Researcher: One alanine stands out on the target, a VapC family toxin of a type II toxin-antitoxin system from Propionibacteriales: it sits in a helix with three binder side chains around it.

The target is MSNYLLDTNALYWLMTDDPSMGSVTRGRIAAASTVAYSAASIWELEIKRLLGRIPRDKPFEAIGAETGLTELPITAVHASTIGRIDLPHKDPFDRMLLAQATAERLTLLTADRLLLGLGRTDVLDARL

The starting nanobody is EVQLVESGGGLVQAGGSLRLSCVASGIPLNPFWVAWYRQPPGNERDWVATIMNNMEFYADSVKGRFTVSRDNAKNTLYLQMNSLEPEDTATYYCWDRKNNIWGQGTLVTVSS

Modeller: That is target Ala30, met by binder Trp47, Thr50 and Phe57, numbering sequentially along each chain. All structures and outcomes here are a model's predictions, not laboratory measurements.

Researcher: Binder Phe57, in CDR2, rests on target Arg26 and Ala30. What does Phe57Tyr do?

Modeller: It ranks better and becomes the current lead. Tyrosine keeps both contacts; its hydroxyl may suit the polar surroundings of Arg26.

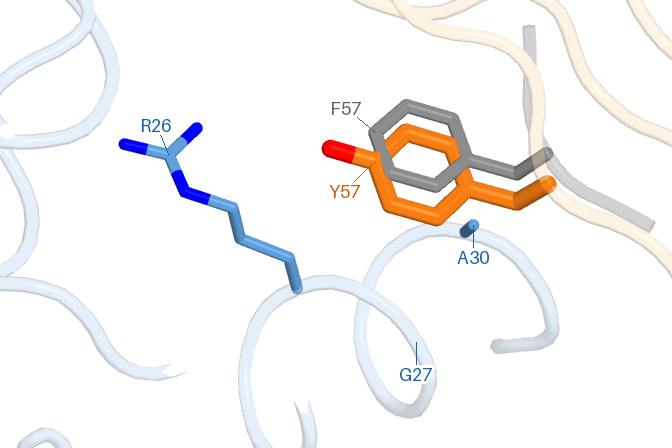
Phe57Tyr near Arg26, Gly27 and Ala30, with the old side chain gray, the new orange and target residues blue. Only one of the repeated predictions is pictured each time, with dashes for its possible hydrogen bonds; the text counts only contacts that most of the models share.

Researcher: And Trp33Phe/Asn53Arg? In CDR1, Trp33 covers target Ile29, Val35 and Leu69; in CDR2, Asn53 hydrogen-bonds to the target's Leu14 backbone.

Modeller: The pair is predicted to stabilize the complex, and both carry forward. Phe33 touches Ala30, while Arg53 bonds to the Met15 backbone and forms a salt bridge with Asp17. That charge pairing may help, but neither substitution can be credited separately.

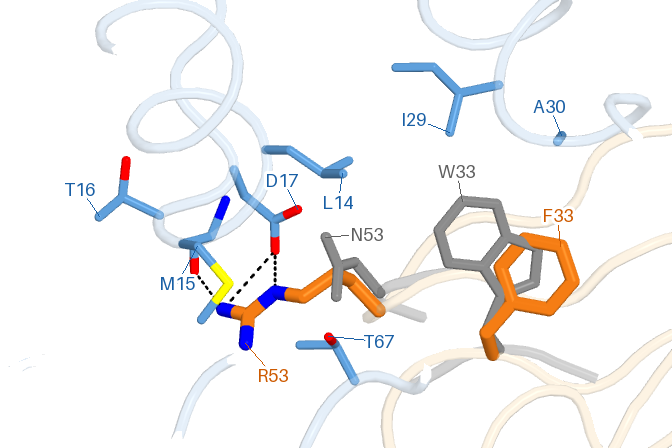
Trp33Phe/Asn53Arg with target Leu14, Met15, Asp17, Ile29 and Ala30.

Researcher: Neighbouring Asn54 only grazes target Asp17. How does Asn54Tyr fare?

Modeller: It ranks about the same, so Asn54 stays. The ring also just brushes Asp17, apparently adding little.

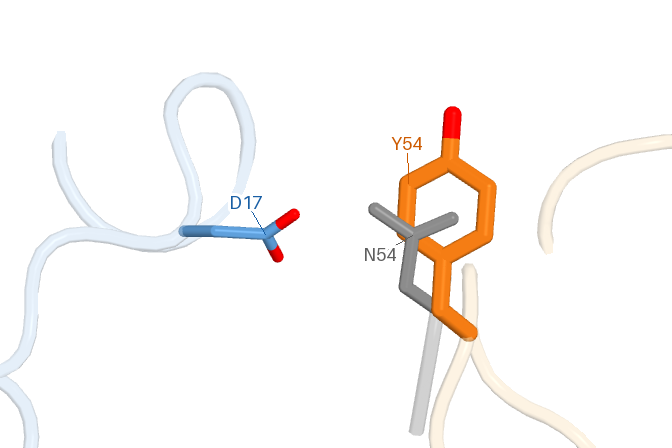
Asn54Tyr beside target Asp17.

Researcher: Phe32, in CDR1, lies against target Leu14 and Thr67. What about Phe32Tyr?

Modeller: That mutant is inferior by the score. Tyrosine contacts Ala65, Glu66 and Thr67 but leaves Leu14, perhaps because its hydroxyl disfavors that nonpolar neighbour.

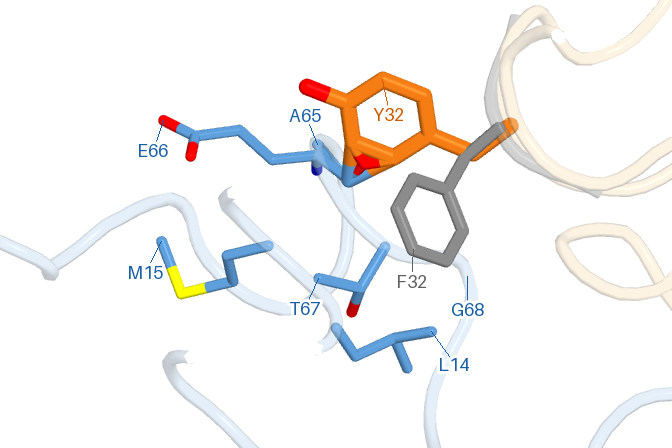
Phe32Tyr with target Leu14, Ala65, Glu66 and Thr67.

Researcher: Met52, in CDR2, meets target Leu14 and Ile29. What comes of Met52Leu?

Modeller: It is superior by the score and joins the current lead. Leucine keeps both partners, and binder Phe33 gains contact with target Leu69. A less flexible side chain may fit these hydrophobic helix residues more snugly.

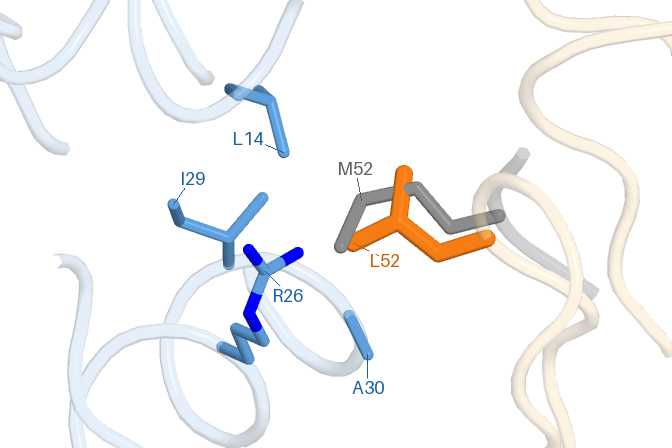
Met52Leu with target Leu14, Arg26, Ile29 and Ala30.

Researcher: Val34, in CDR1, has no consistent target contact. And Val34Thr?

Modeller: The ranking is essentially unchanged, and valine remains. Threonine is similarly shaped and finds no steady partner either.

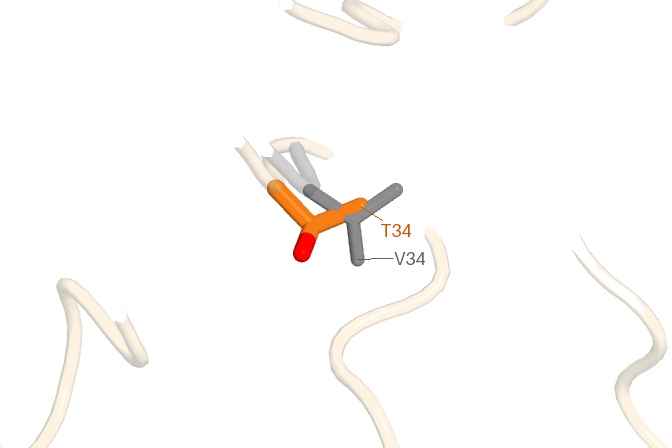
Val34Thr, with no target residue close enough to draw.

Researcher: Pro31, in the same loop, also lacks a regular partner. What does Pro31Glu do?

Modeller: It is about level by the score, so proline stays. The new charge engages nothing consistently on the target.

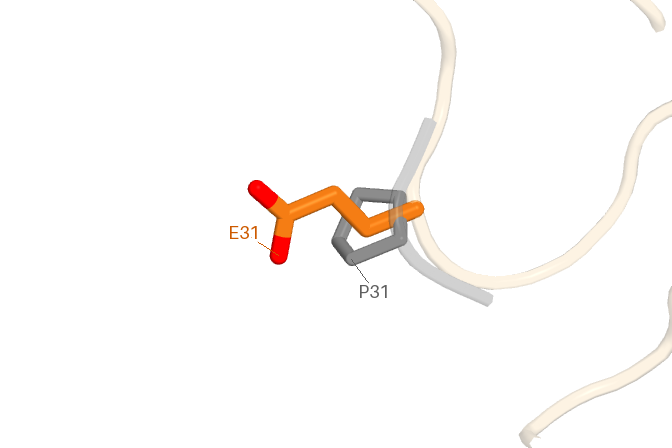
Pro31Glu, with no target residue near enough to show.

Researcher: Phe33 now sits against target Ile29, Ala30 and Leu69. How about Phe33Ala?

Modeller: It is predicted to destabilize the complex. Alanine loses those contacts, probably leaving the hydrophobic patch uncovered. Binder Trp95 gains contact with target Ser33, and Arg97 trades its backbone bond to Ser33 for one to Ile29.

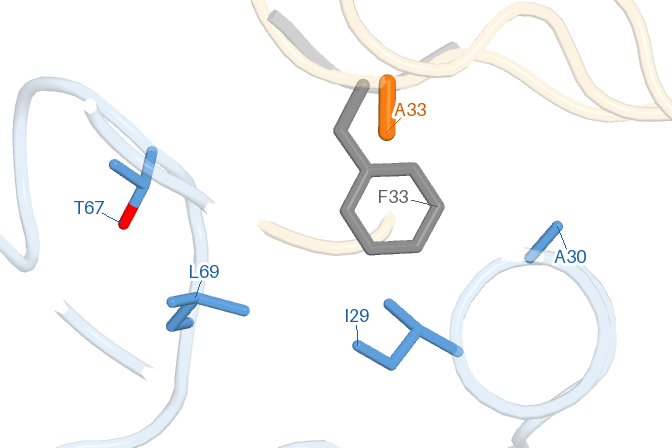
Phe33Ala with target Ile29, Ala30, Thr67 and Leu69.

Researcher: With Leu52 in place, Phe32 still touches target Leu14 and Thr67. What does Phe32Tyr do here?

Modeller: It ranks worse here too. Tyrosine lies on Glu66 and Thr67, and again the missing Leu14 contact is a plausible cause.

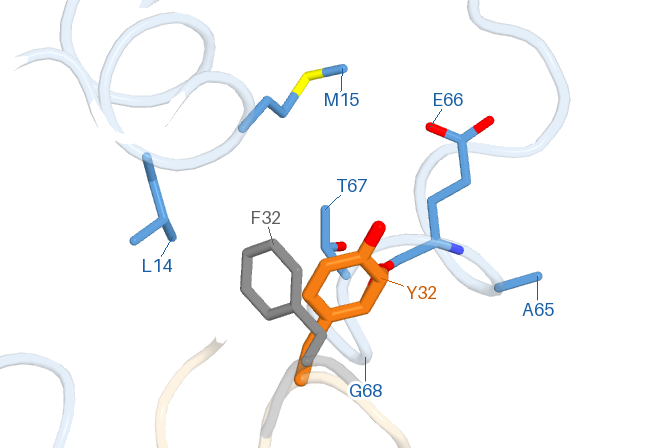
Phe32Tyr in the Leu52 background, with target Leu14, Glu66 and Thr67.

Researcher: Met55, in CDR2, initially touched target Asp17 but now has no steady contact. What about Met55Ser?

Modeller: This mutant ranks better and becomes the current lead. Serine has no steady contact either, so the contacts don't explain the gain. A small polar residue may simply suit this loop.

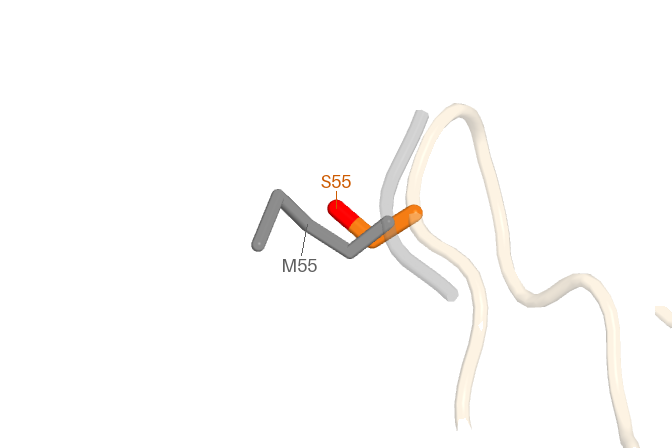
Met55Ser, with no target residue within drawing range.

Researcher: Arg97, in CDR3, hydrogen-bonds to the backbone of target loop residues Ala32 and Ser33. How does Arg97Phe fare?

Modeller: It ranks far worse, and no binding arrangement is predicted with confidence. A phenyl ring cannot donate hydrogen bonds, which may remove an anchor.

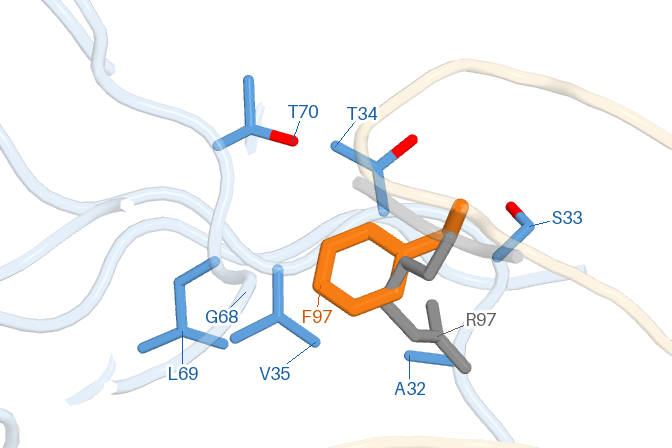
Arg97Phe with target Ala32, Ser33, Thr34 and Val35.

Researcher: And Arg97Gln, starting from those same two bonds?

Modeller: It is inferior by the score. Glutamine instead touches target Thr34 and bonds to the Val35 backbone, while binder Lys98 loses target Ala65. Bonding to the strand seems a poor substitute for holding the loop.

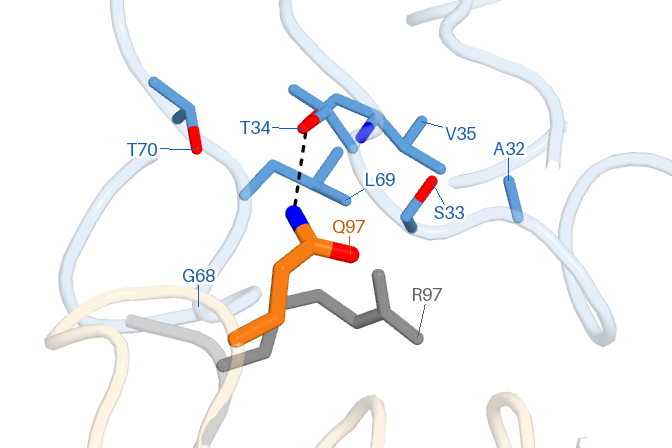
Arg97Gln with target Ala32, Ser33, Thr34 and Val35.

Researcher: What if Arg97Thr replaces that loop-bonding arginine?

Modeller: The substitution is predicted to destabilize the complex. Threonine merely skims target Thr67 and Gly68. Binder Asn30 gains a bond to the Thr67 backbone, but Phe33 loses target Val35 and Tyr37 its backbone bond to Ala32. Arginine's reach and multiple donors probably matter, so it stays.

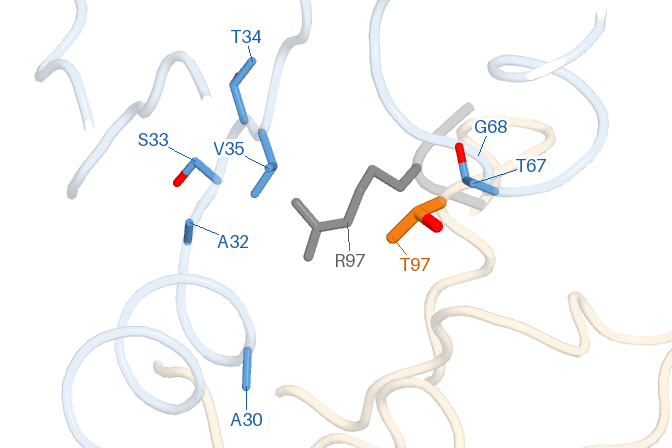
Arg97Thr with target Ala32, Ser33, Thr67 and Gly68.

Researcher: Leu52 rests on target Leu14 and Ile29. What does Leu52Ile do?

Modeller: It ranks worse. Isoleucine touches Ala30 instead; binder Tyr37 loses its bond to target Ala32, and Tyr57 loses Gly27. Branching near the backbone may prevent the reach that methionine and leucine both manage.

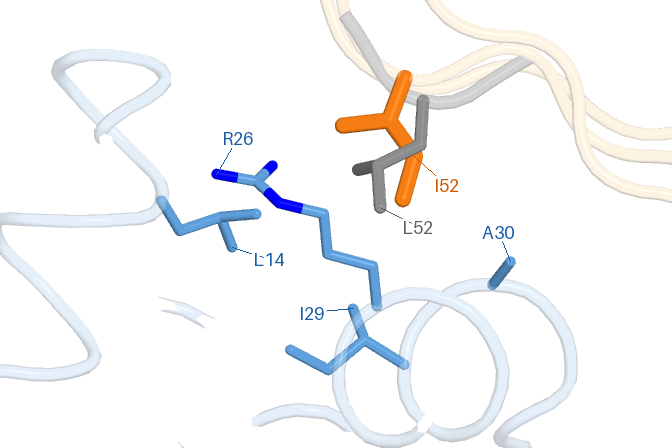
Leu52Ile with target Leu14, Arg26, Ile29 and Ala30.

Researcher: Consider Arg53Tyr/Lys98Leu. Arg53 bonds to the target's Leu14 and Met15 backbone and touches Asp17; Lys98, in CDR3, lies along target Gly64, Ala65 and Gly68.

Modeller: The pair is predicted to destabilize the complex greatly. Tyr53 only grazes Leu14 and Met15, and Leu98 skims the lysine's partners and Leu69, though binder Phe32 gains Glu66. Losing two long, positive side chains probably loosens both patches, but their shares cannot be separated.

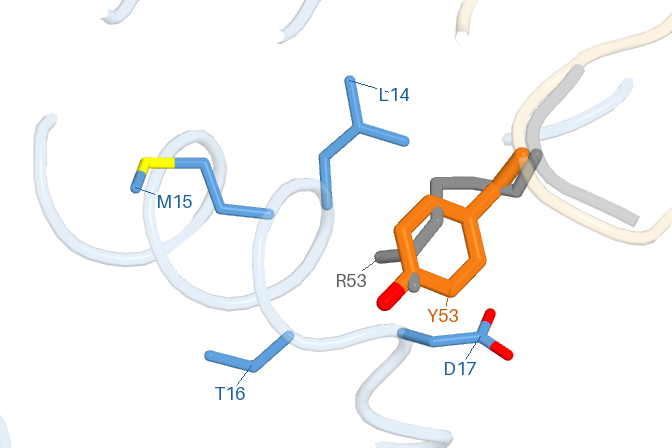
Arg53Tyr with target Leu14, Met15, Thr16 and Asp17.

Researcher: Binder Asn30, in CDR1, lightly brushes target Thr67 and Gly68. And Asn30Phe?

Modeller: It is far inferior by the score. The ring lies against Glu66, Thr67 and Gly68, so added contact is no guarantee. Hydrophobic bulk may suit this polar helix end poorly.

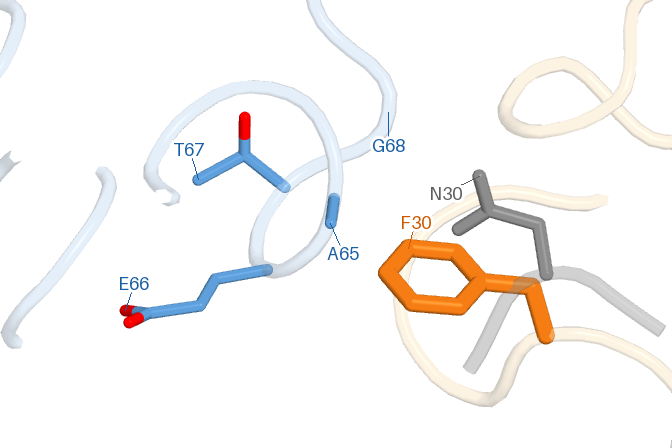
Asn30Phe with target Ala65, Glu66, Thr67 and Gly68.

Researcher: Back at Phe32, against target Leu14 and Thr67, what about Phe32Asp?

Modeller: It ranks worse. Aspartate scarcely reaches Glu66, a like charge; binder Phe33 loses target Ala30, and Lys98 loses Gly68. As with tyrosine, losing the nonpolar contact with Leu14 probably costs.

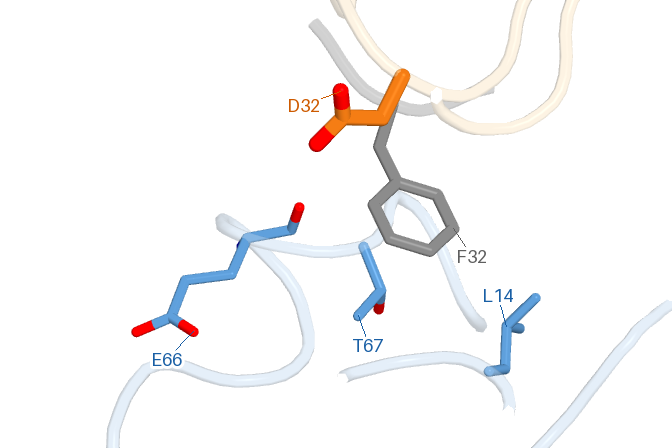
Phe32Asp with target Leu14, Glu66 and Thr67.

Researcher: And Asn30Met, where the asparagine just skims target Thr67 and Gly68?

Modeller: It is predicted to destabilize the complex. Methionine only brushes Gly68, and binder Tyr37 loses its bond to target Ala32. Both hydrophobic replacements fall short, suggesting a preference for something small and polar.

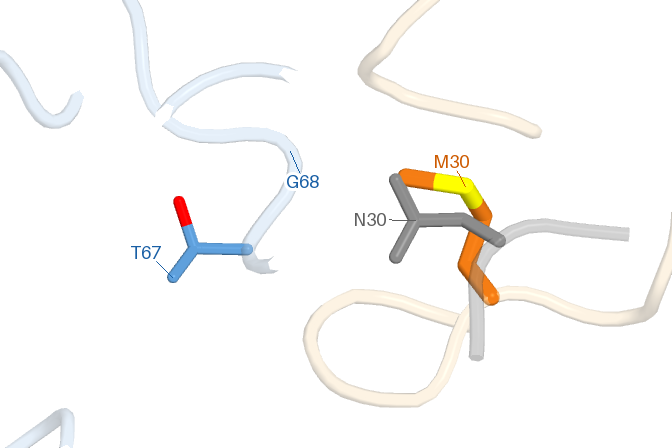
Asn30Met beside target Thr67 and Gly68.

Researcher: Which design is best overall?

Modeller: The one carrying Trp33Phe/Met52Leu/Asn53Arg/Met55Ser/Phe57Tyr. It ranks far better than the start, with moderate confidence in its predicted interface.

Its sequence is EVQLVESGGGLVQAGGSLRLSCVASGIPLNPFFVAWYRQPPGNERDWVATILRNSEYYADSVKGRFTVSRDNAKNTLYLQMNSLEPEDTATYYCWDRKNNIWGQGTLVTVSS

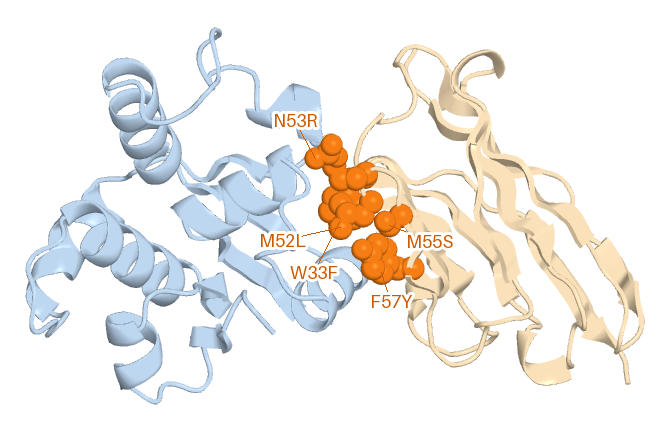
The final complex, target pale blue and binder pale orange, with side chains that differ from the start as orange spheres.

Researcher: What does this target want from a binder?

Modeller: The predictions favor hydrophobic cover and hydrogen bonds to its backbone. Binder Phe32, Phe33 and Leu52 cover target Leu14, Ile29, Val35 and Leu69, while Tyr57 lies on the Arg26 helix. Binder Arg97 holds the Ala32 and Ser33 backbone, Arg53 bonds to Leu14 and Met15 beside Asp17, and Lys98 lies near Gly68, though the last two are varied only in pairs of substitutions. Binder Tyr37, Trp47, Thr50 and Trp95, never varied, meet the stretch from Ala30 to Ser33.

On the binder, the predictions favor serine over methionine at 55 and are indifferent to the substitutions tried at 31, 34 and 54. They argue against hydrophobic bulk at 30, polar groups at 32, alanine at 33, isoleucine at 52, replacing Arg97, and giving up Arg53 and Lys98 together.